# Side-chain changes in a nanobody against a DUF2218 protein

The target was a DUF2218 domain-containing protein from Corynebacterium.

Target sequence: MTASSTARVKTDRPGRYGKQLASHFSTKLQTSWDAESGRGHLTFAGEAIGEVDMVVGDRVLLLHLECDEDALDRLERVVGVHLVRFGTRDGLEVAWRRRGGDEGTRWTAADLEG

Starting nanobody, numbered sequentially along the chain: DVQLVESGGGLVQPGGSLRLSCAASGRIPSDYDMGWFRQAPGKEREFIGAIDLDLGSPYYALSEKGRFTISRDNSKNTLYLQMNSLRPEDTAVYYCAAARDGAHDEDNIDYWGQGTLVTVSS

Modelled complex:
Amino acid sequence: MTASSTARVKTDRPGRYGKQLASHFSTKLQTSWDAESGRGHLTFAGEAIGEVDMVVGDRVLLLHLECDEDALDRLERVVGVHLVRFGTRDGLEVAWRRRGGDEGTRWTAADLEG
Amino acid sequence: DVQLVESGGGLVQPGGSLRLSCAASGRIPSDYDMGWFRQAPGKEREFIGAIDLDLGSPYYALSEKGRFTISRDNSKNTLYLQMNSLRPEDTAVYYCAAARDGAHDEDNIDYWGQGTLVTVSS
């Protein structure tokens, strides 16, 4: 069974953070980033299976997560925590919205592990 | 504080197998990676591979030839390195390591074990 979730990460630097996320995971995952089109992709193939599309919008980084249902919480956390950590100075927040209107997880700097 | 303790090293014949273990004595945050390095006599310490503790996704040095497998205990307190088809050039001290931003870069390691010696000889 598949699940999906989306997030709109407000920032004046969506391309910077999208590229940073793809670059961070490039050692561990299959990733891509195309600065010209403002698009990126992450493929998760370990214990948590799924993929994330990233799209640069007007002062927003758009995230679309598709994954196995049992991977949803974990992948929302992994992506959310990394972006919040990268963007602590800019106060990034990641609030996921799931298919069917359900609220997903929400990540801020206060949620980072020590 | 976190301490990493390797075990399972020893003498093994060429072609043999050995499984190394790394036990963590404290809590390692879930956004850490744990991995393995080795240092042969007279050589620089080199990355073997690691696993992202949150994702459970192992990754290996580009030079790794598929003889080694990294896995972990469900408790996430123990990391394993399964070594197969061992050769004399695999003789080295094997180190467990942990780091927040990936364990592939020796300079970014936050915690090191003391090492366990593996000798591959007839």

All structures and binding effects described here were computed, and none was measured.

1. The first design combined S30R in CDR1, D54E in CDR2 and R100Y in CDR3, and the calculation favored it over the start. The starting nanobody had no reliable placement on the target, but this design did. Binder E54 formed a salt bridge with target R77 and a backbone hydrogen bond to R74, and lay against both arginines and V78. Binder Y100 rested on target R85 and hydrogen-bonded to it, while binder R30 leaned on target R77 despite their like charges. A longer acid and the removal of a positive charge near R85 may have suited this basic surface, though no single change could be credited. All three were carried forward.

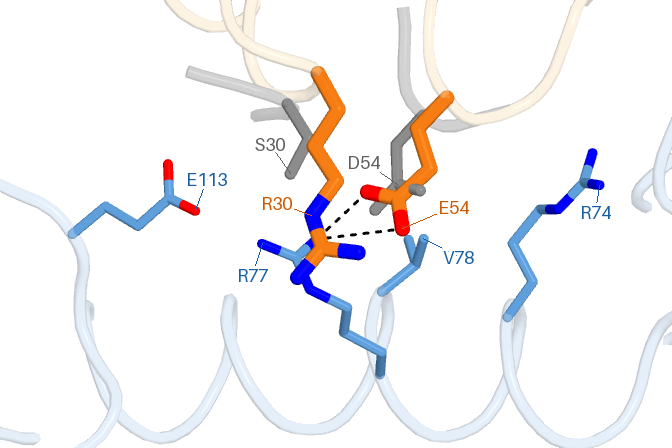
Binder changes D54E and S30R, with old side chains in gray, new ones in orange, and target R74, R77, V78 and E113 in blue. Each close-up shows one of several predicted models, with close polar atoms joined by dashes; the text counts only contacts that most of the models share.

2. E54R gave a large predicted loss against the running best. Glutamate had paired with target R77, whereas the new design could not be placed with confidence. Putting a positive charge beside target R74 and R77 probably turned attraction into repulsion.

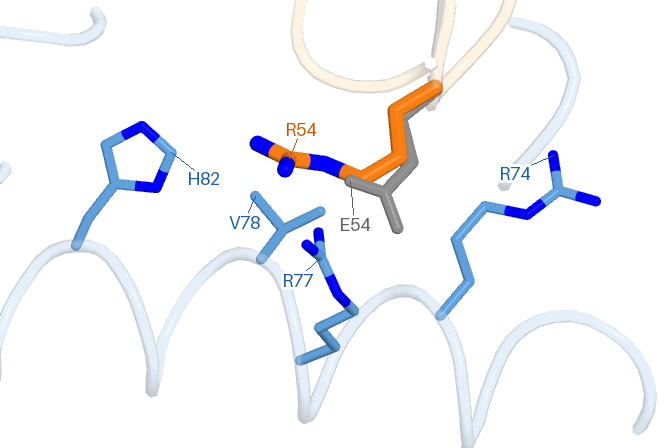
E54R overlaid on the earlier pose, with target R74, R77, V78 and H82.

3. Y59W, D101L and H104T together were strongly disfavored. Binder Y59 had lain against target T27 and K28, and binder H104 against T27. Binder D101 had hydrogen-bonded to target H24 and H82 and formed salt bridges with K28 and R85. No dependable pose remained. A leucine side chain can make none of those polar bonds, which made D101L a likely cause, although it was not tested alone.

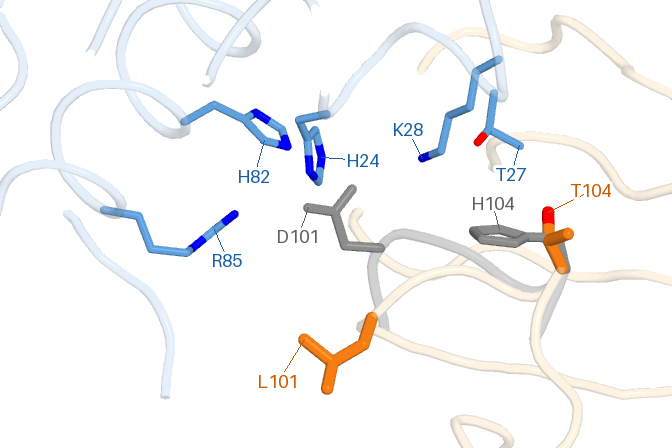
D101L and H104T overlaid on the earlier pose, with target H24, T27, K28, H82 and R85.

4. The calculation disfavored D31S in CDR1. Aspartate had formed a salt bridge with target R77 while sitting near the like-charged target E113. Serine hydrogen-bonded to E113 instead, which apparently did not make up for the lost charge pair.

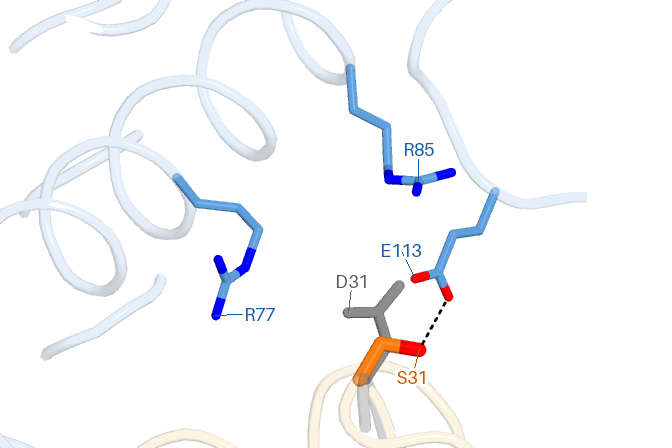
D31S with target R77, R85 and E113.

5. N108G in CDR3 brought a predicted gain and joined the running best. Neither asparagine nor glycine touched the target consistently, so the contacts did not explain the result.

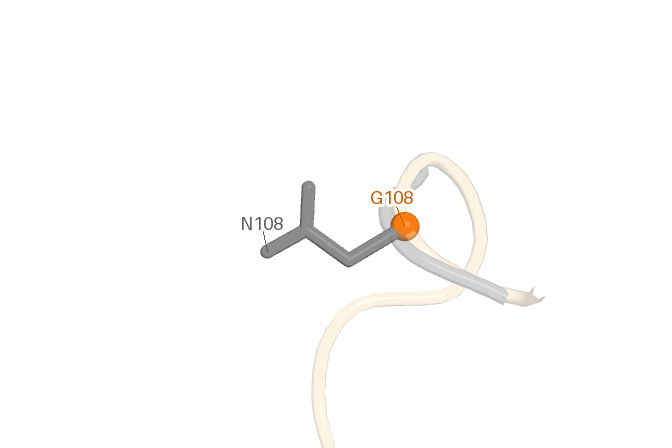
N108G, with no target residue near enough to draw.

6. G102Q, also in CDR3, came out as a predicted loss. Glycine had only grazed target K28, and glutamine added a hydrogen bond to the backbone of target H24. However, neighboring binder D101 exchanged its salt bridge with K28 for a backbone hydrogen bond. The new bonds may have been worth less than the interaction they displaced.

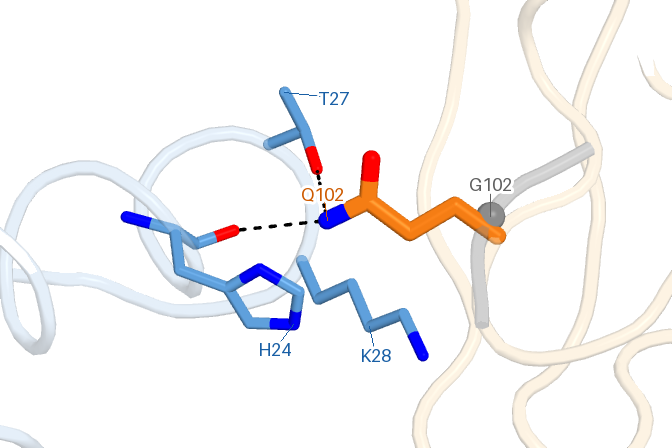
G102Q with target H24, T27 and K28.

7. With G102V, the predicted loss was large. Valine found no lasting contact, and the nanobody shifted. Binder R30 gained a backbone hydrogen bond to target E113, and binder Y100 settled against target H24 and H82 but lost its hydrogen bond to R85. The salt bridge from binder D31 to target R77 also went, as did the backbone bond from binder L55 to target A48. Together with the glutamine result, this suggested that the loop relied on glycine's small size or flexibility.

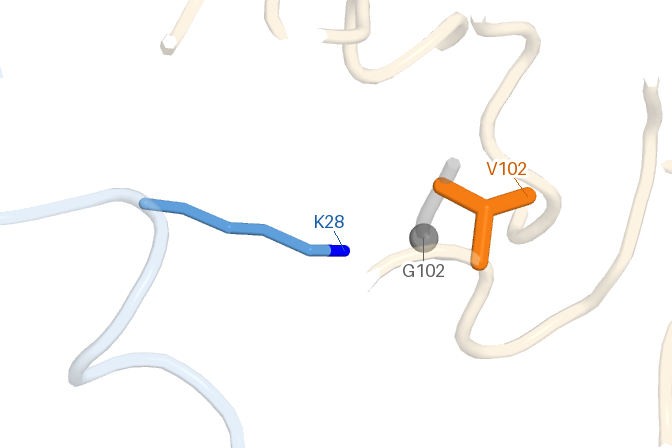
G102V with target K28.

8. G56S in CDR2 was heavily disfavored by the calculation. Glycine had made only light contact with target G46 and E47, yet serine left no credible pose. Such slight contact did not explain the effect, though the loop may have needed a backbone shape that glycine adopts more easily.

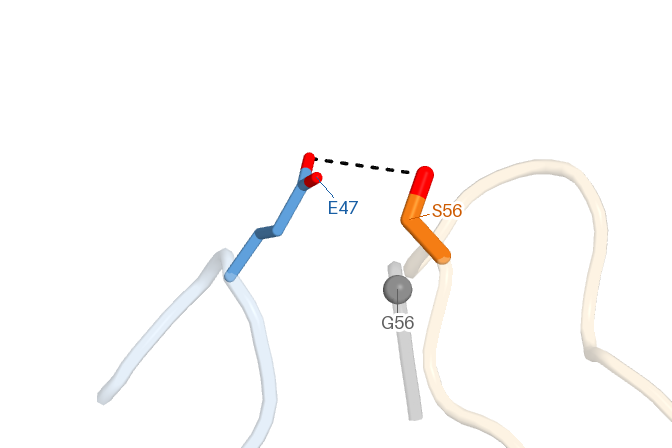
G56S with target E47.

9. D33E in CDR1 produced a large predicted loss. Aspartate had formed a salt bridge with target K28, and with glutamate the placement became uncertain. Since the charge was unchanged, the extra side-chain length was the likely problem.

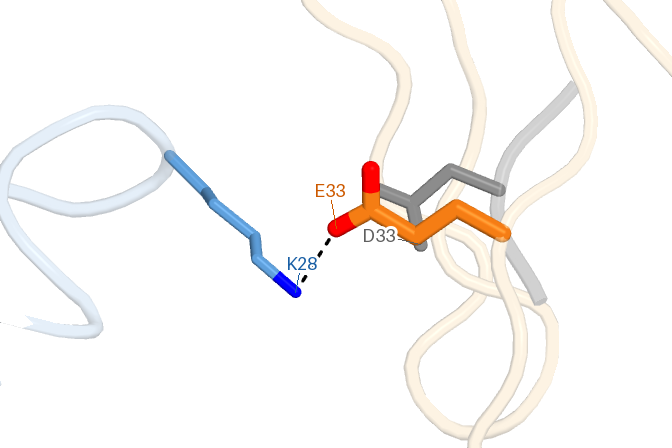
D33E with target K28.

10. The calculation strongly disfavored L55N in CDR2. Leucine had nestled against target F44 and V78, while its backbone hydrogen-bonded to the backbone of target E47 and A48. The asparagine design had no reliable pose. A polar amide probably suited this hydrophobic patch poorly, even though it was similar in size.

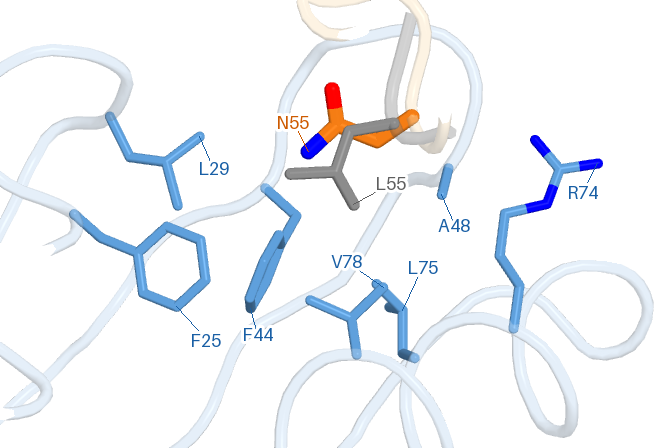
L55N overlaid on the earlier pose, with target F25, L29, F44, A48, R74, L75 and V78.

11. Combining E54D, Y100F and G102S led to a large predicted loss. The changes shortened the acid that reached target R77, removed the hydroxyl presumably bonded to target R85, and added a side chain near target K28. The complex could no longer be modelled with confidence, and any of the three could have contributed.

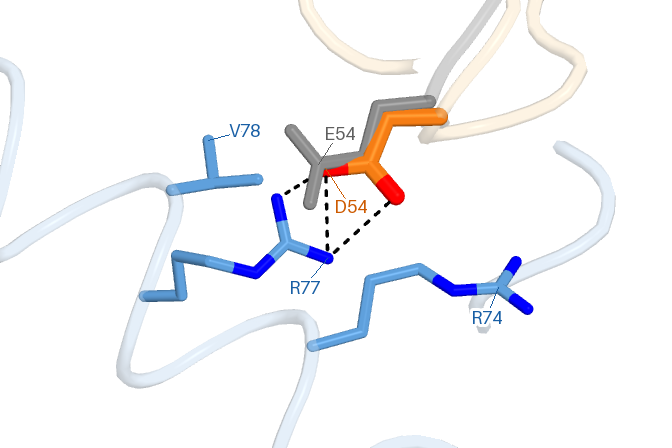
E54D with target R74, R77 and V78.

12. Y100Q was disfavored by a wide margin. Tyrosine had hydrogen-bonded to target R85, which glutamine scarcely reached. Binder D101 also lost its hydrogen bond to target H24 and its salt bridge with K28, and binder D31 lost its salt bridge with target R77. Tyrosine therefore seemed to steady the interface beyond its own contact.

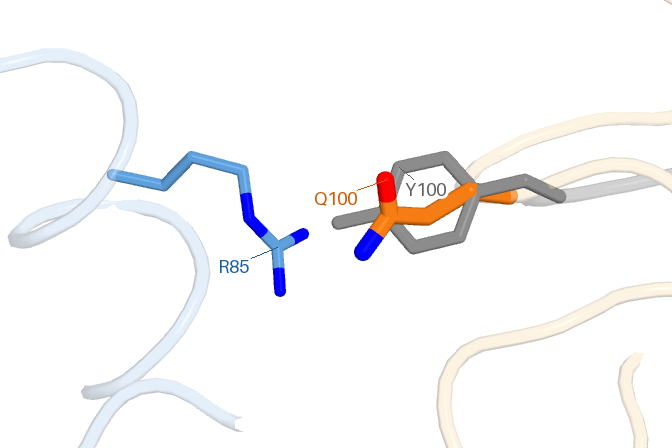
Y100Q with target R85.

13. A design carrying D33Y, L55D and H104V showed a large predicted loss. It removed an acid paired with target K28 and put a charge where leucine had met target F44 and V78, leaving no trustworthy pose. Binder H104 had no stable contact in the running best. The earlier single changes pointed to positions 33 and 55, but this design could not separate the effects.

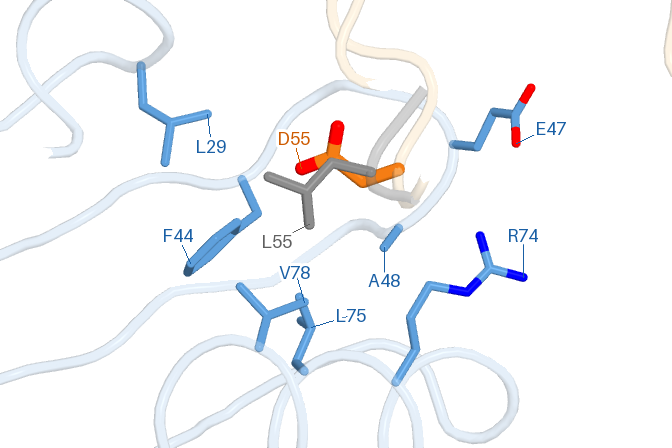
L55D overlaid on the earlier pose, with target L29, F44, E47, A48, R74, L75 and V78.

14. H104N in CDR3 was favored by the calculation and was kept. Histidine had lacked a persistent contact, and the smaller asparagine only brushed target T27. That difference was too slight to explain the predicted gain.

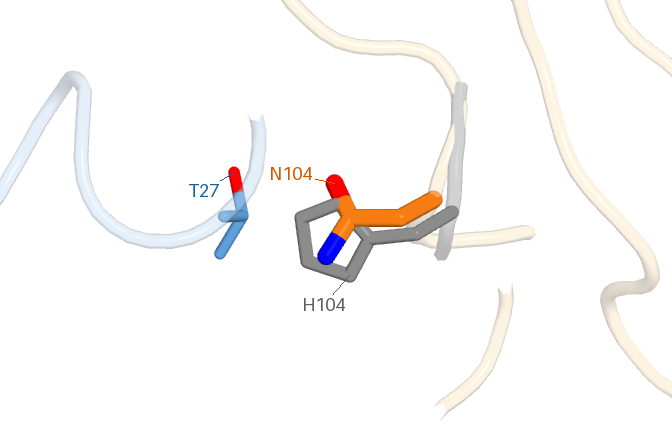
H104N with target T27.

15. S57R in CDR2 resulted in a large predicted loss. Serine had lightly touched target K28, L29 and G46, and with arginine no convincing placement emerged. Its bulk, or its positive charge near K28, may have been responsible.

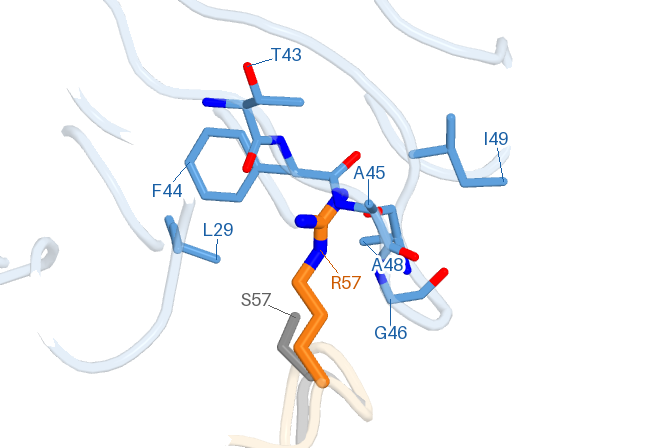
S57R overlaid on the earlier pose, with target L29, T43, F44, A45, G46, A48 and I49.

16. S57I was disfavored relative to the running best. Isoleucine made fuller contact with target K28 and G46 than serine had, but backbone hydrogen bonds were lost between binder L55 and target A48 and between binder G56 and target E47. A side chain branching so close to the backbone may have disturbed the pairing of the two loops.

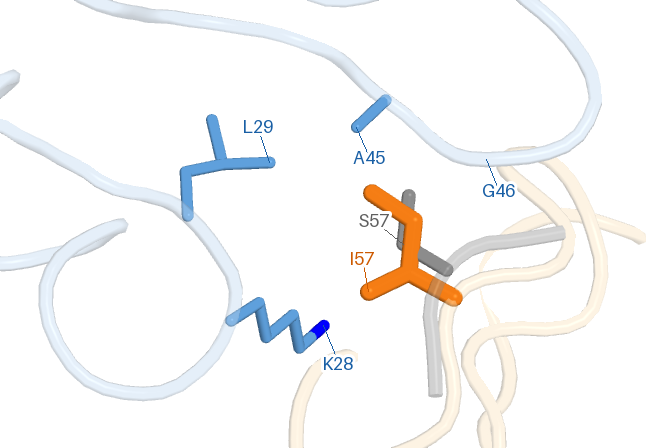
S57I with target K28, L29, A45 and G46.

17. S57Q yielded a predicted gain and became part of the running best. Where serine had made glancing contacts, glutamine lay against target L29 and G46 and hydrogen-bonded to the backbone of A45 and G46. The neighboring backbone bonds survived. Its neutral, flexible side chain seemed to offer reach without arginine's charge or isoleucine's branching.

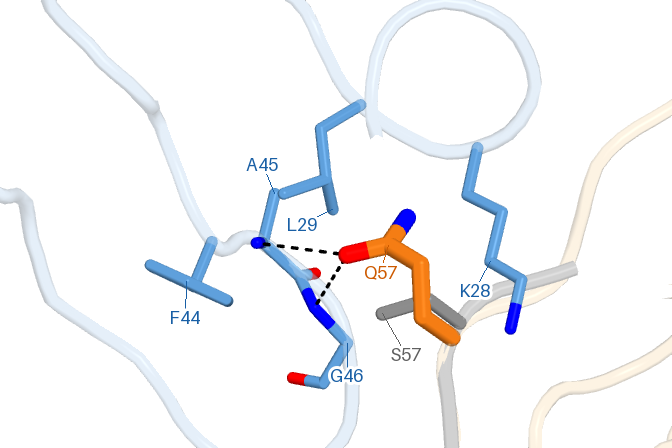
S57Q with target K28, L29, F44, A45 and G46.

The best design overall carried S30R, D54E, S57Q, R100Y, H104N and N108G. The calculation strongly favored it over the start and modelled its interface with confidence.

Final sequence: DVQLVESGGGLVQPGGSLRLSCAASGRIPRDYDMGWFRQAPGKEREFIGAIDLELGQPYYALSEKGRFTISRDNSKNTLYLQMNSLRPEDTAVYYCAAAYDGANDEDGIDYWGQGTLVTVSS

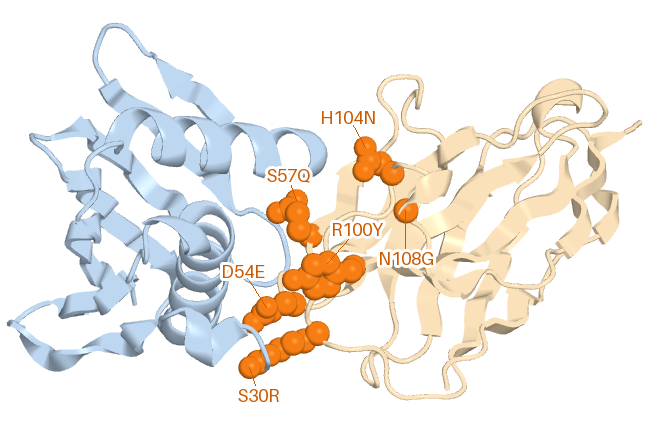
The whole final complex, with the target in pale blue, the binder in pale orange and side chains that differ from the start as orange spheres.

Against this target, the predictions favored a binder that met basic residues with acids. Binder D31 and E54 paired with target R77, binder D33, D52 and D101 with target K28, and D101 also with target R85. Length appeared to matter as well as charge, since glutamate could not stand in for D33. Tyrosine was preferred at binder position 100, beside target R85. Binder Y59 lay against target T27 and K28, and framework R72 added a salt bridge to target E47.

Along the target loop from F44 to A48, the predictions favored a hydrophobic leucine at binder position 55, glycine at 56 and a neutral, hydrogen-bonding glutamine at 57. They also preferred N104 and G108 in the binder, for reasons the contacts left open. They argued against arginine at 54 or 57, a polar residue at 55, side chains at 56 or 102, and new contacts made at the expense of existing salt bridges or backbone hydrogen bonds.